The binder covered one flank of its target, a heavy metal transport/detoxification protein from Actinomycetes: the face of a helix and the edge of the neighboring β-strand. The binder was a 126-residue nanobody, numbered here sequentially along its chain rather than by an antibody scheme. All structures and changes in binding below were computed, and none was measured.

Target sequence: MTTGYAVTGMTCGHCATSVTNELNRVPGVETVSVDVEGGTVTIGSTTALDDEAVRAAVDEAGYQLTGKI

Starting nanobody: QVQLVESGGGLVQAGGSLRLSCAVSGRTDSVKTVGWFRQAPGKEREFVAGIQLGLGTTYVADSAKGRFTISRDNAKNSVYLQMDSLKPEDTALYYCAASNAYVARGGYRERNFDYWGQGTQVTVSS

Computed backbone of the complex, before any changes:
Amino acid sequence: MTTGYAVTGMTCGHCATSVTNELNRVPGVETVSVDVEGGTVTIGSTTALDDEAVRAAVDEAGYQLTGKI
Amino acid sequence: QVQLVESGGGLVQAGGSLRLSCAVSGRTDSVKTVGWFRQAPGKEREFVAGIQLGLGTTYVADSAKGRFTISRDNAKNSVYLQMDSLKPEDTALYYCAASNAYVARGGYRERNFDYWGQGTQVTVSS
Repeated sequence: MTTGYAVTGMTCGHCATSVTNELNRVPGVETVSVDVEGGTVTIGSTTALDDEAVRAAVDEAGYQLTGKI
Repeated sequence: QVQLVESGGGLVQAGGSLRLSCAVSGRTDSVKTVGWFRQAPGKEREFVAGIQLGLGTTYVADSAKGRFTISRDNAKNSVYLQMDSLKPEDTALYYCAASNAYVARGGYRERNFDYWGQGTQVTVSS
């Protein structure tokens, strides 16, 4: 399944890798696609994600989750 | 789109080494992850090793851990699988696969890879 999140604060070329590193810690995450210019993160998973775990991972990477798409 | 061409397969004695190469062409900037899979006759295709091109993070399947190493050469748009201490059980058709997404450790499955090569045969004799 695929879940989209709106994320602010992604302004550099390393943002995709930073976010991906933190999302690797969230149970069930299989794939991460990051659109830095569009401010979105798309996550492929085996089961429904814990939205608060995703928020915490985005926060740890230094960015802010602002919504679910 | 993205094309993948494997090379480096062949016949080798048990205990020997081979290095497989995966040449990536086309929209190479869109490729975020490269993985190696293999399929022995009568078996399902299984994951061997993968690399996230952004960070260089690698993961090797348990069956190949300590024996196989995945690496990349950005200048040549190529990913390599170094296979050491080869066993007859390693005999298979080896595929290079690529994804437009970063593949997390638990996501190295066929369904998460968008592009596939034709495969290169590795045969390990006893």

On the helix, the nanobody's L55 (CDR2) lay against the target's T17 and N21, and its Y102 (CDR3) against T20. CDR3 also ran along the target's strand, making backbone hydrogen bonds from Y102 to V32 and from A104 to E30. The nanobody's R109 and R111 both formed salt bridges with E30. Every mutation was in the nanobody, and each mutant was built on and compared with the current lead, initially the starting design.

## Mutant 1: A104F/N112S

In CDR3, A104 rested on the target's V29 and E30 beside its backbone bond, while N112 hydrogen-bonded to E30 and contacted T31. The double mutant was predicted to bind far worse, and it had no reliable placement on the target. A phenyl ring may have been too bulky so near the paired backbones, although shortening N112 could also have contributed.

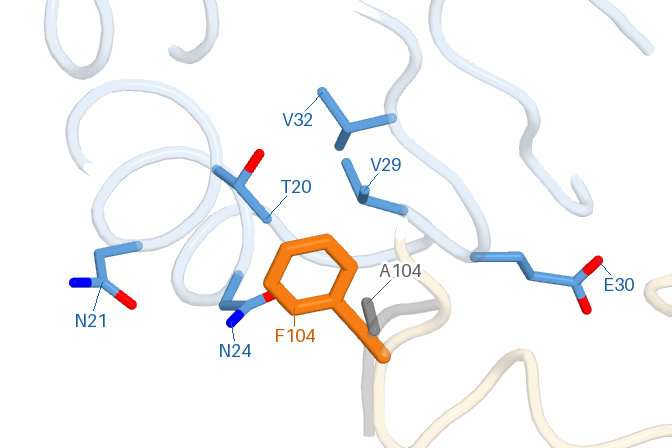
A104F laid onto the earlier design's pose near target N24, V29 and E30, with the old side chain gray, the new one orange and target residues blue. The close-ups each come from a single predicted structure, whose polar contacts are dashed; the text goes by what most predictions agree on, which may be fewer bonds.

## Mutant 2: L55Q/G107Q

L55 covered the target's T17 and N21, and G107 in CDR3 only grazed E30. Replacing both with glutamine was computed to be unfavorable, and the binding geometry became uncertain. Losing a nonpolar contact on the helix and adding a side chain at a loop glycine were both plausible causes.

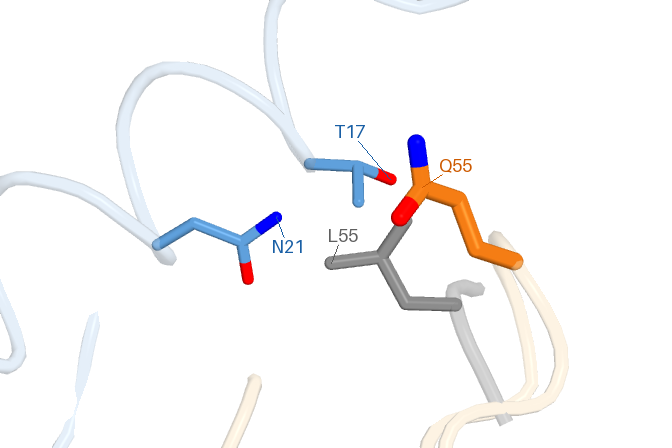
L55Q beside target T17 and N21.

## Mutant 3: V103P

V103 made only faint contact with the target's E30 and T31, but sat between the two residues bonded to the strand's backbone. Proline here was computed to be highly unfavorable. No dependable complex emerged. Proline lacks an amide hydrogen and restricts backbone angles, so it probably disturbed the shape needed for strand pairing.

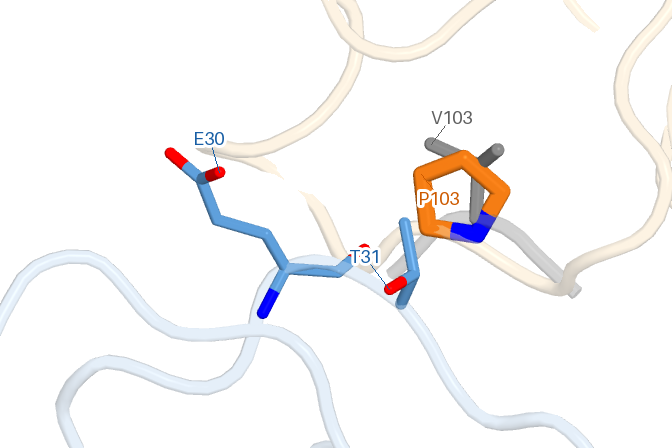
V103P laid onto the earlier design's pose, by target E30 and T31.

## Mutant 4: Y102R/V103S

Y102 leaned on the target's T20 and bonded to the backbone of V32, while V103 skimmed the strand. This mutant was predicted to bind much worse and could not be placed with confidence. It gave up both an aromatic ring and a β-branched residue suited to extended backbones, and either loss may have mattered.

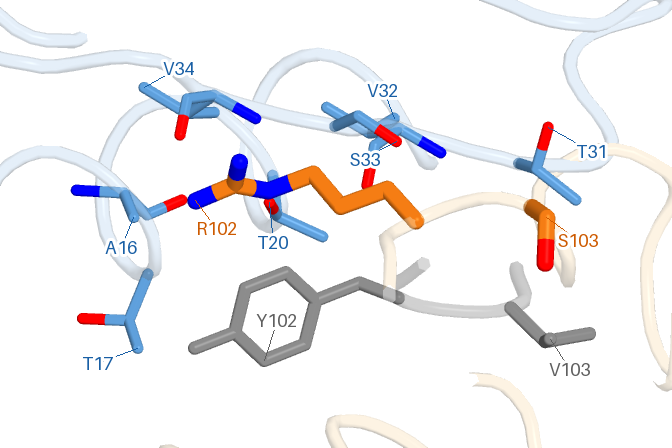
Y102R/V103S laid onto the earlier design's pose, near target T20, T31 and V32.

## Mutant 5: G106N/G107N

These adjacent CDR3 glycines each brushed the target's E30. Two asparagines in their place were computed to be strongly unfavorable, leaving the pose unresolved. The glycines may have allowed a tight turn, or left room for E30, in a way that larger residues could not.

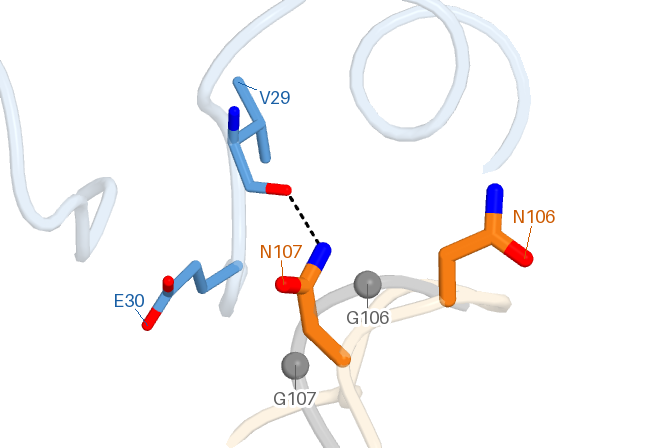
G106N/G107N near target V29 and E30.

## Mutant 6: Y102F

Y102 linked the target's helix and strand through T20 and V32. Removing its hydroxyl left predicted binding about the same. F102 kept both the packing on T20 and the backbone bond to V32, suggesting that the ring was the useful part of the side chain. The current lead retained tyrosine.

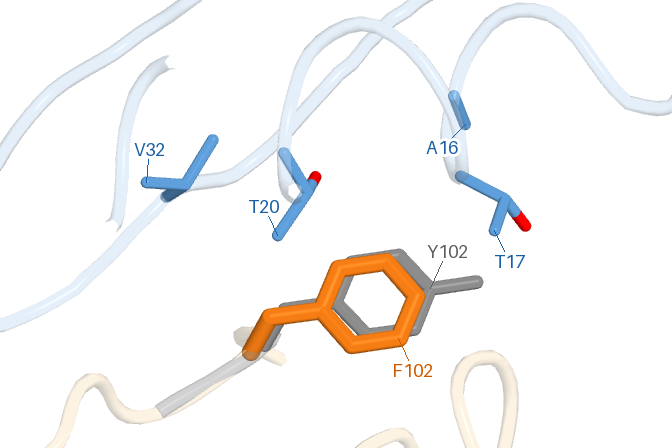
Y102F near target T17, T20 and V32.

## Mutant 7: L55P/N100K

L55 sat on the target's T17 and N21, whereas N100 in CDR3 had no lasting contact with the target. The mutant was predicted to bind better and became the current lead. P55 kept both helix contacts and added T20. K100 remained off the target, and the hydrogen bond from the nanobody's N112 to E30 disappeared. Proline's compact ring may have fitted the helix more closely while stiffening CDR2, but an indirect contribution from K100 could not be excluded.

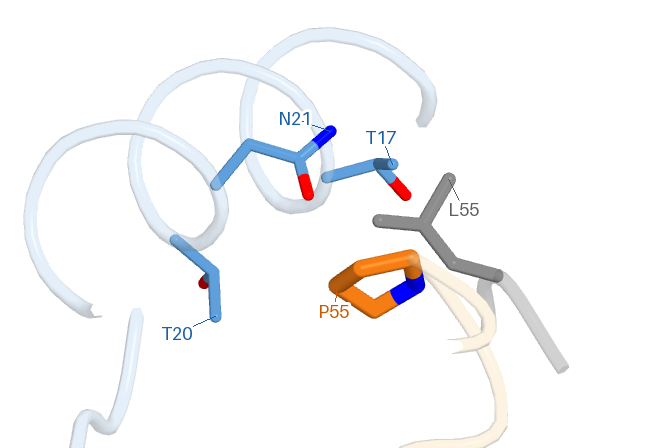
L55P against target T17, T20 and N21.

## Mutant 8: Y102R

Y102, still against the target's T20 and paired with V32, was now changed alone. Arginine was computed to be very unfavorable, and no convincing pose was found. Given that phenylalanine had been tolerated, this spot probably needed a flat, largely nonpolar group more than a flexible, charged one. Y102R could therefore have been enough to explain mutant 4.

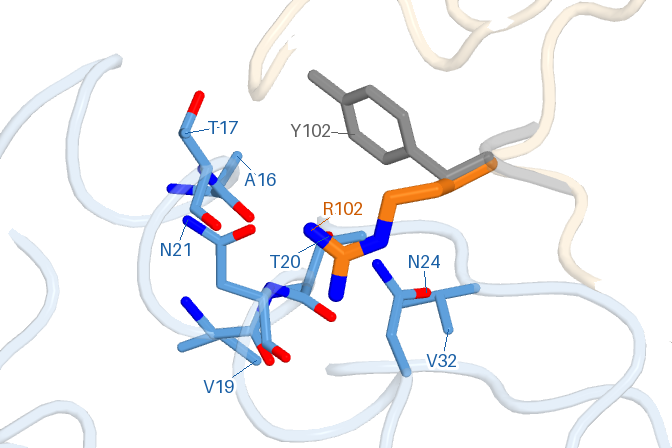
Y102R laid onto the earlier design's pose, among target T17, T20, N24 and V32.

## Mutant 9: G107N

G107 lay at the fringe of the target's E30. With this single mutation, the nanobody was predicted to bind far worse, and its position on the target was uncertain. So slight a contact hardly explained the loss. More likely the loop depended on glycine's small size or backbone freedom, which would also fit mutants 2 and 5.

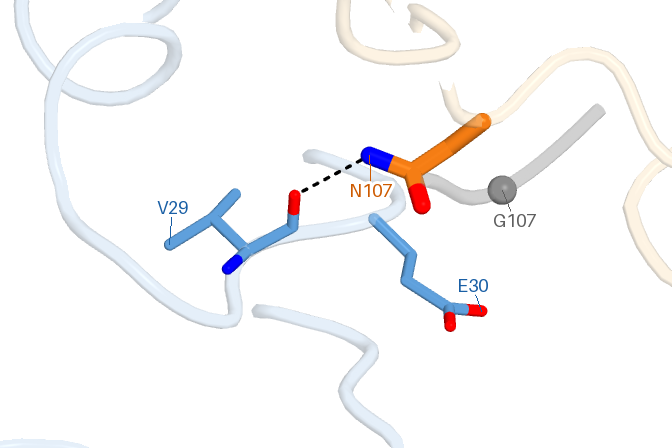
G107N near target V29 and E30.

## Mutant 10: A101V

A101 in CDR3 rested on T31 of the target's strand. Valine was computed to be favorable and joined L55P/N100K in the current lead. V101 contacted the same threonine, while the nanobody's A104 stopped packing against E30. With no new partner gained, the benefit may have come from fuller coverage of T31 or from valine's preference for an extended backbone.

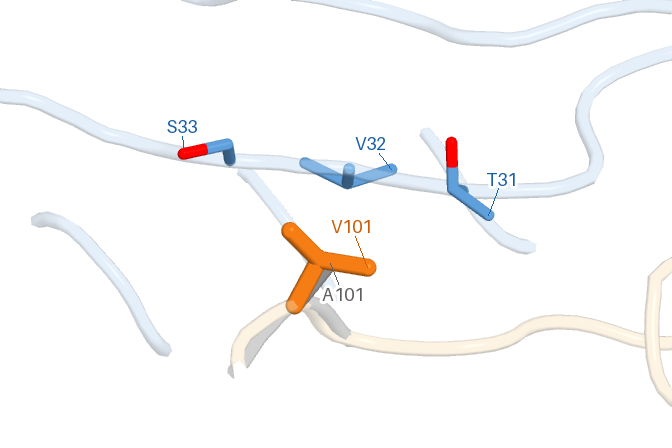
A101V alongside target T31, V32 and S33.

## Mutant 11: Y59N/R109Y

Y59 in CDR2 lightly touched the target's N24, and R109 in CDR3 formed a salt bridge with E30. The mutant was predicted to bind about as well as the current lead and was not kept. N59 made no steady contact, and Y109 lay against E30. Ring packing may have made up for the lost salt bridge, though the paired mutation blurred that reading.

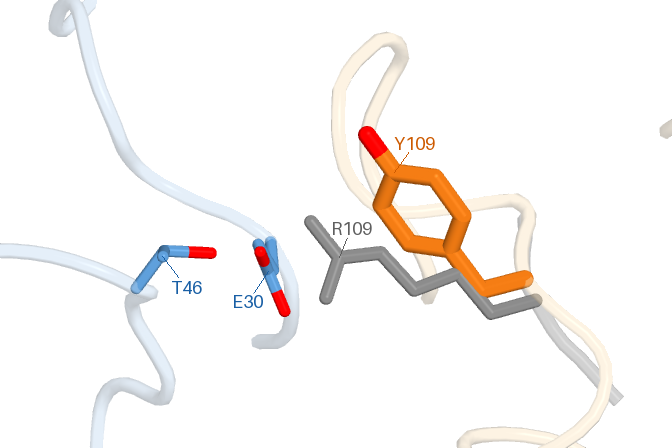
R109Y near target E30 and T46.

## Mutant 12: R109E

R109 supplied a positive partner for the target's E30. Reversing its charge was computed to be highly unfavorable. E109 ended up close to E30, so repulsion between two carboxylates probably added to the cost of losing the salt bridge.

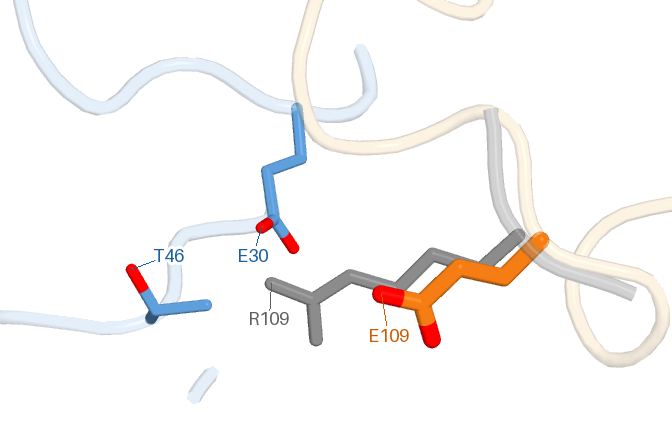
R109E near target E30 and T46.

## Mutant 13: R109H

The same arginine, salt-bridged to the target's E30, was changed to histidine. The resulting nanobody was predicted to bind worse. H109 scarcely reached E30. Being shorter and mostly uncharged at neutral pH, it apparently offered neither arginine's ion pair nor tyrosine's packing.

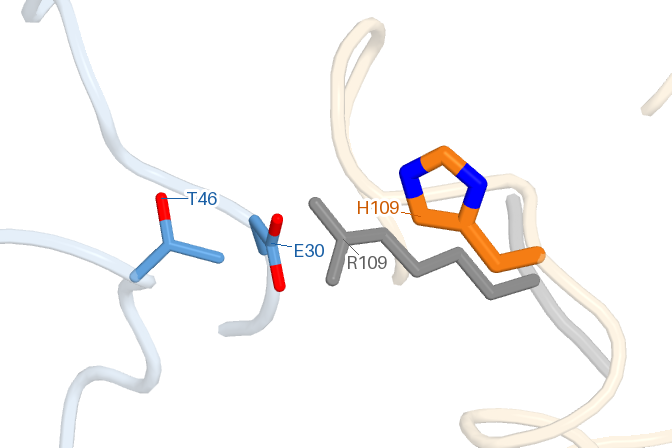
R109H near target E30 and T46.

## Mutant 14: V103H/R109K

V103 grazed the target's E30 and T31, and R109 paired with the charge of E30. Together the mutations were computed to be strongly unfavorable, with no trustworthy pose. Lysine preserved the positive charge, making histidine in the strand-pairing segment the likelier cause, although this mutant alone could not separate them.

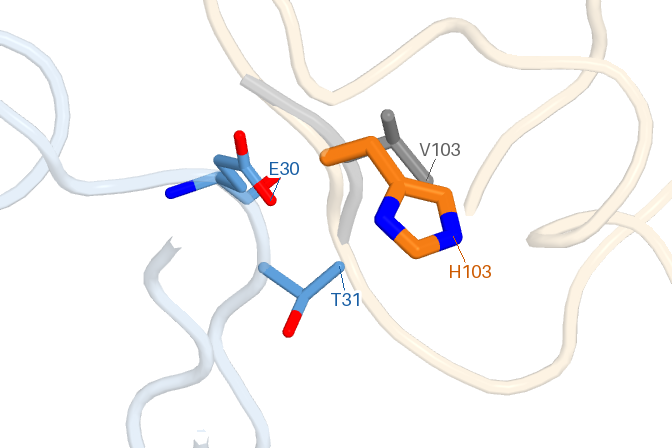
V103H laid onto the earlier design's pose, by target E30 and T31.

## Mutant 15: N112H

In the current lead, N112 contacted the target's T31 but no longer hydrogen-bonded to E30. Histidine was computed to be roughly neutral and was not carried forward. H112 packed against both E30 and T31, so the position seemed to have room for a ring without gaining from the extra contact.

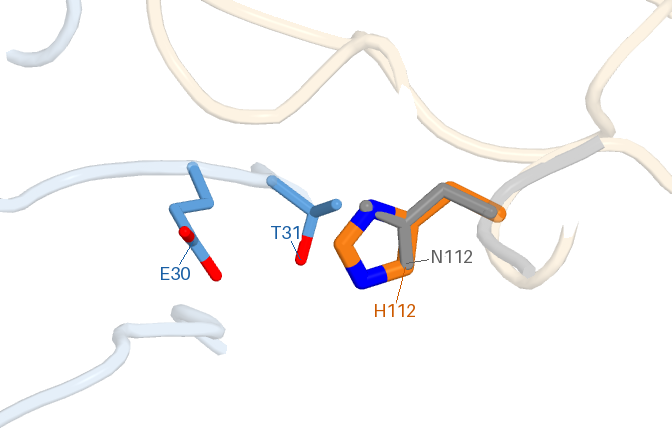
N112H beside target E30 and T31.

## Mutant 16: R109K

R109, the partner of the target's E30, was this time replaced by lysine alone. Predicted binding was essentially unchanged, and the current lead kept arginine. K109 maintained the salt bridge, suggesting that either long, positive side chain could serve. This pointed to V103H as the main liability in mutant 14.

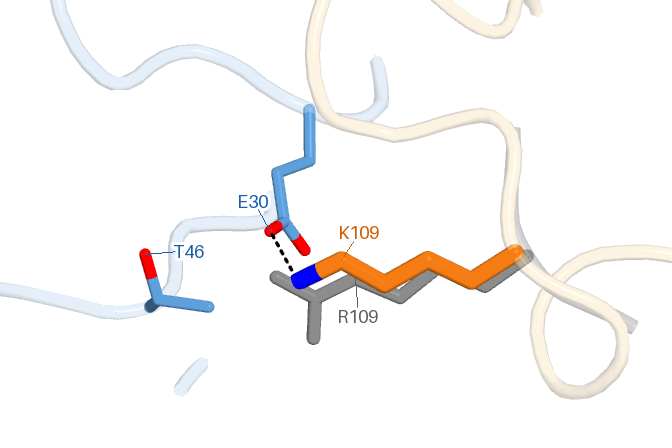
R109K near target E30 and T46.

## Mutant 17: V101Y/G107Q

V101 covered the target's T31, and G107 sat at the edge of E30. This combination was predicted to bind much worse and yielded no well-defined complex. Tyrosine may have been too large against the strand, but every earlier mutant lacking G107 had also fared poorly, so the loss could not be assigned to V101Y.

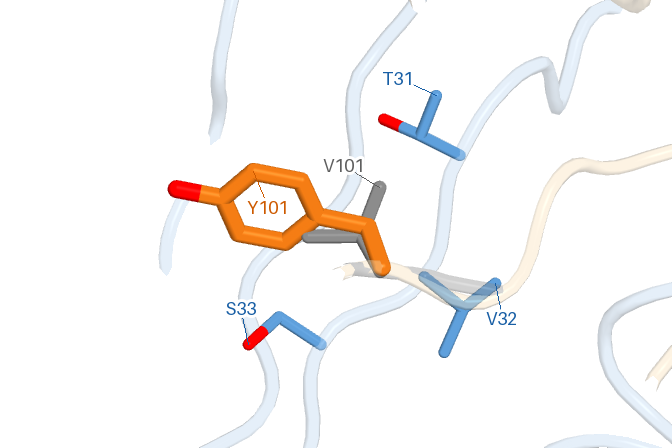
V101Y laid onto the earlier design's pose, by target T31, V32 and S33.

## Mutant 18: K32H/A104N

The nanobody's K32, in CDR1, had no persistent target contact, and A104 by now held only its backbone bond to the target's E30. The mutant was predicted to bind far better and became the current lead. N104 kept that bond, packed against the target's N24 and E30, and added hydrogen bonds to the backbone of N24 and V29. H32 stayed off the target, and the nanobody's R111 lost its salt bridge with E30.

A small amide probably suited the exposed backbone where the helix gave way to the loop before the strand, making bonds that neither alanine nor phenylalanine could offer. The contacts pointed to A104N as the main contributor, though it was never tested without K32H.

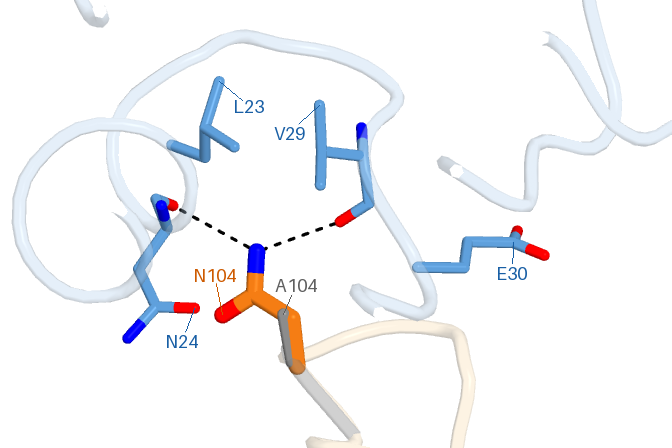
A104N among target L23, N24, V29 and E30.

## The resulting design

Mutant 18 was the best design overall, carrying K32H/L55P/N100K/A101V/A104N. It was predicted to bind far better than the starting nanobody, with a confidently modelled interface.

Final nanobody: QVQLVESGGGLVQAGGSLRLSCAVSGRTDSVHTVGWFRQAPGKEREFVAGIQLGPGTTYVADSAKGRFTISRDNAKNSVYLQMDSLKPEDTALYYCAASKVYVNRGGYRERNFDYWGQGTQVTVSS

In this complex the nanobody's Q52 hydrogen-bonded to the target's N24, and P55 covered T17 and T20. Y102 packed on both T20 and V32, while V101 and N112 shared T31. N104 tied the end of the helix to the strand, and R109 kept its salt bridge with E30.

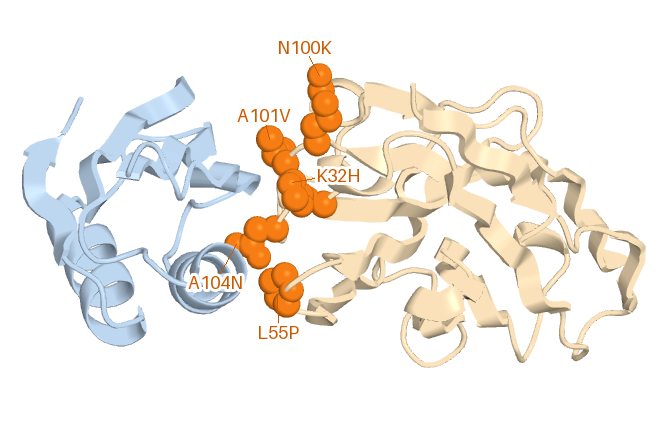
The whole final complex, with the target pale blue, the nanobody pale orange and side chains that differ from the start as orange spheres.

## What the target wanted

The predictions favored a CDR3 that paired its backbone with the target's E30 and V32 through nanobody positions 104 and 102. Along that segment they favored valine at 101 against T31, an aromatic ring at 102 against T20, the original valine at 103, and asparagine at 104 to reach the backbone of N24 and V29. On the helix, they favored compact proline at 55 over T17 and T20. The support for P55 and N104 came from double mutants.

Opposite the target's E30, arginine or lysine at nanobody position 109 served equally well in the predictions, and tyrosine appeared tolerable. The bonds from R111 and N112 to E30 seemed dispensable, since improved designs lost them.

The predictions argued against glutamate or histidine at 109, arginine at 102, proline at 103 and replacing G107. Large rings at 101 or 104, and serine or histidine at 103, were suspect but appeared only alongside other mutations. V103 and G107 hardly touched the target, yet every mutant that altered either was predicted to bind worse, probably because they shaped the loop that carried the interface.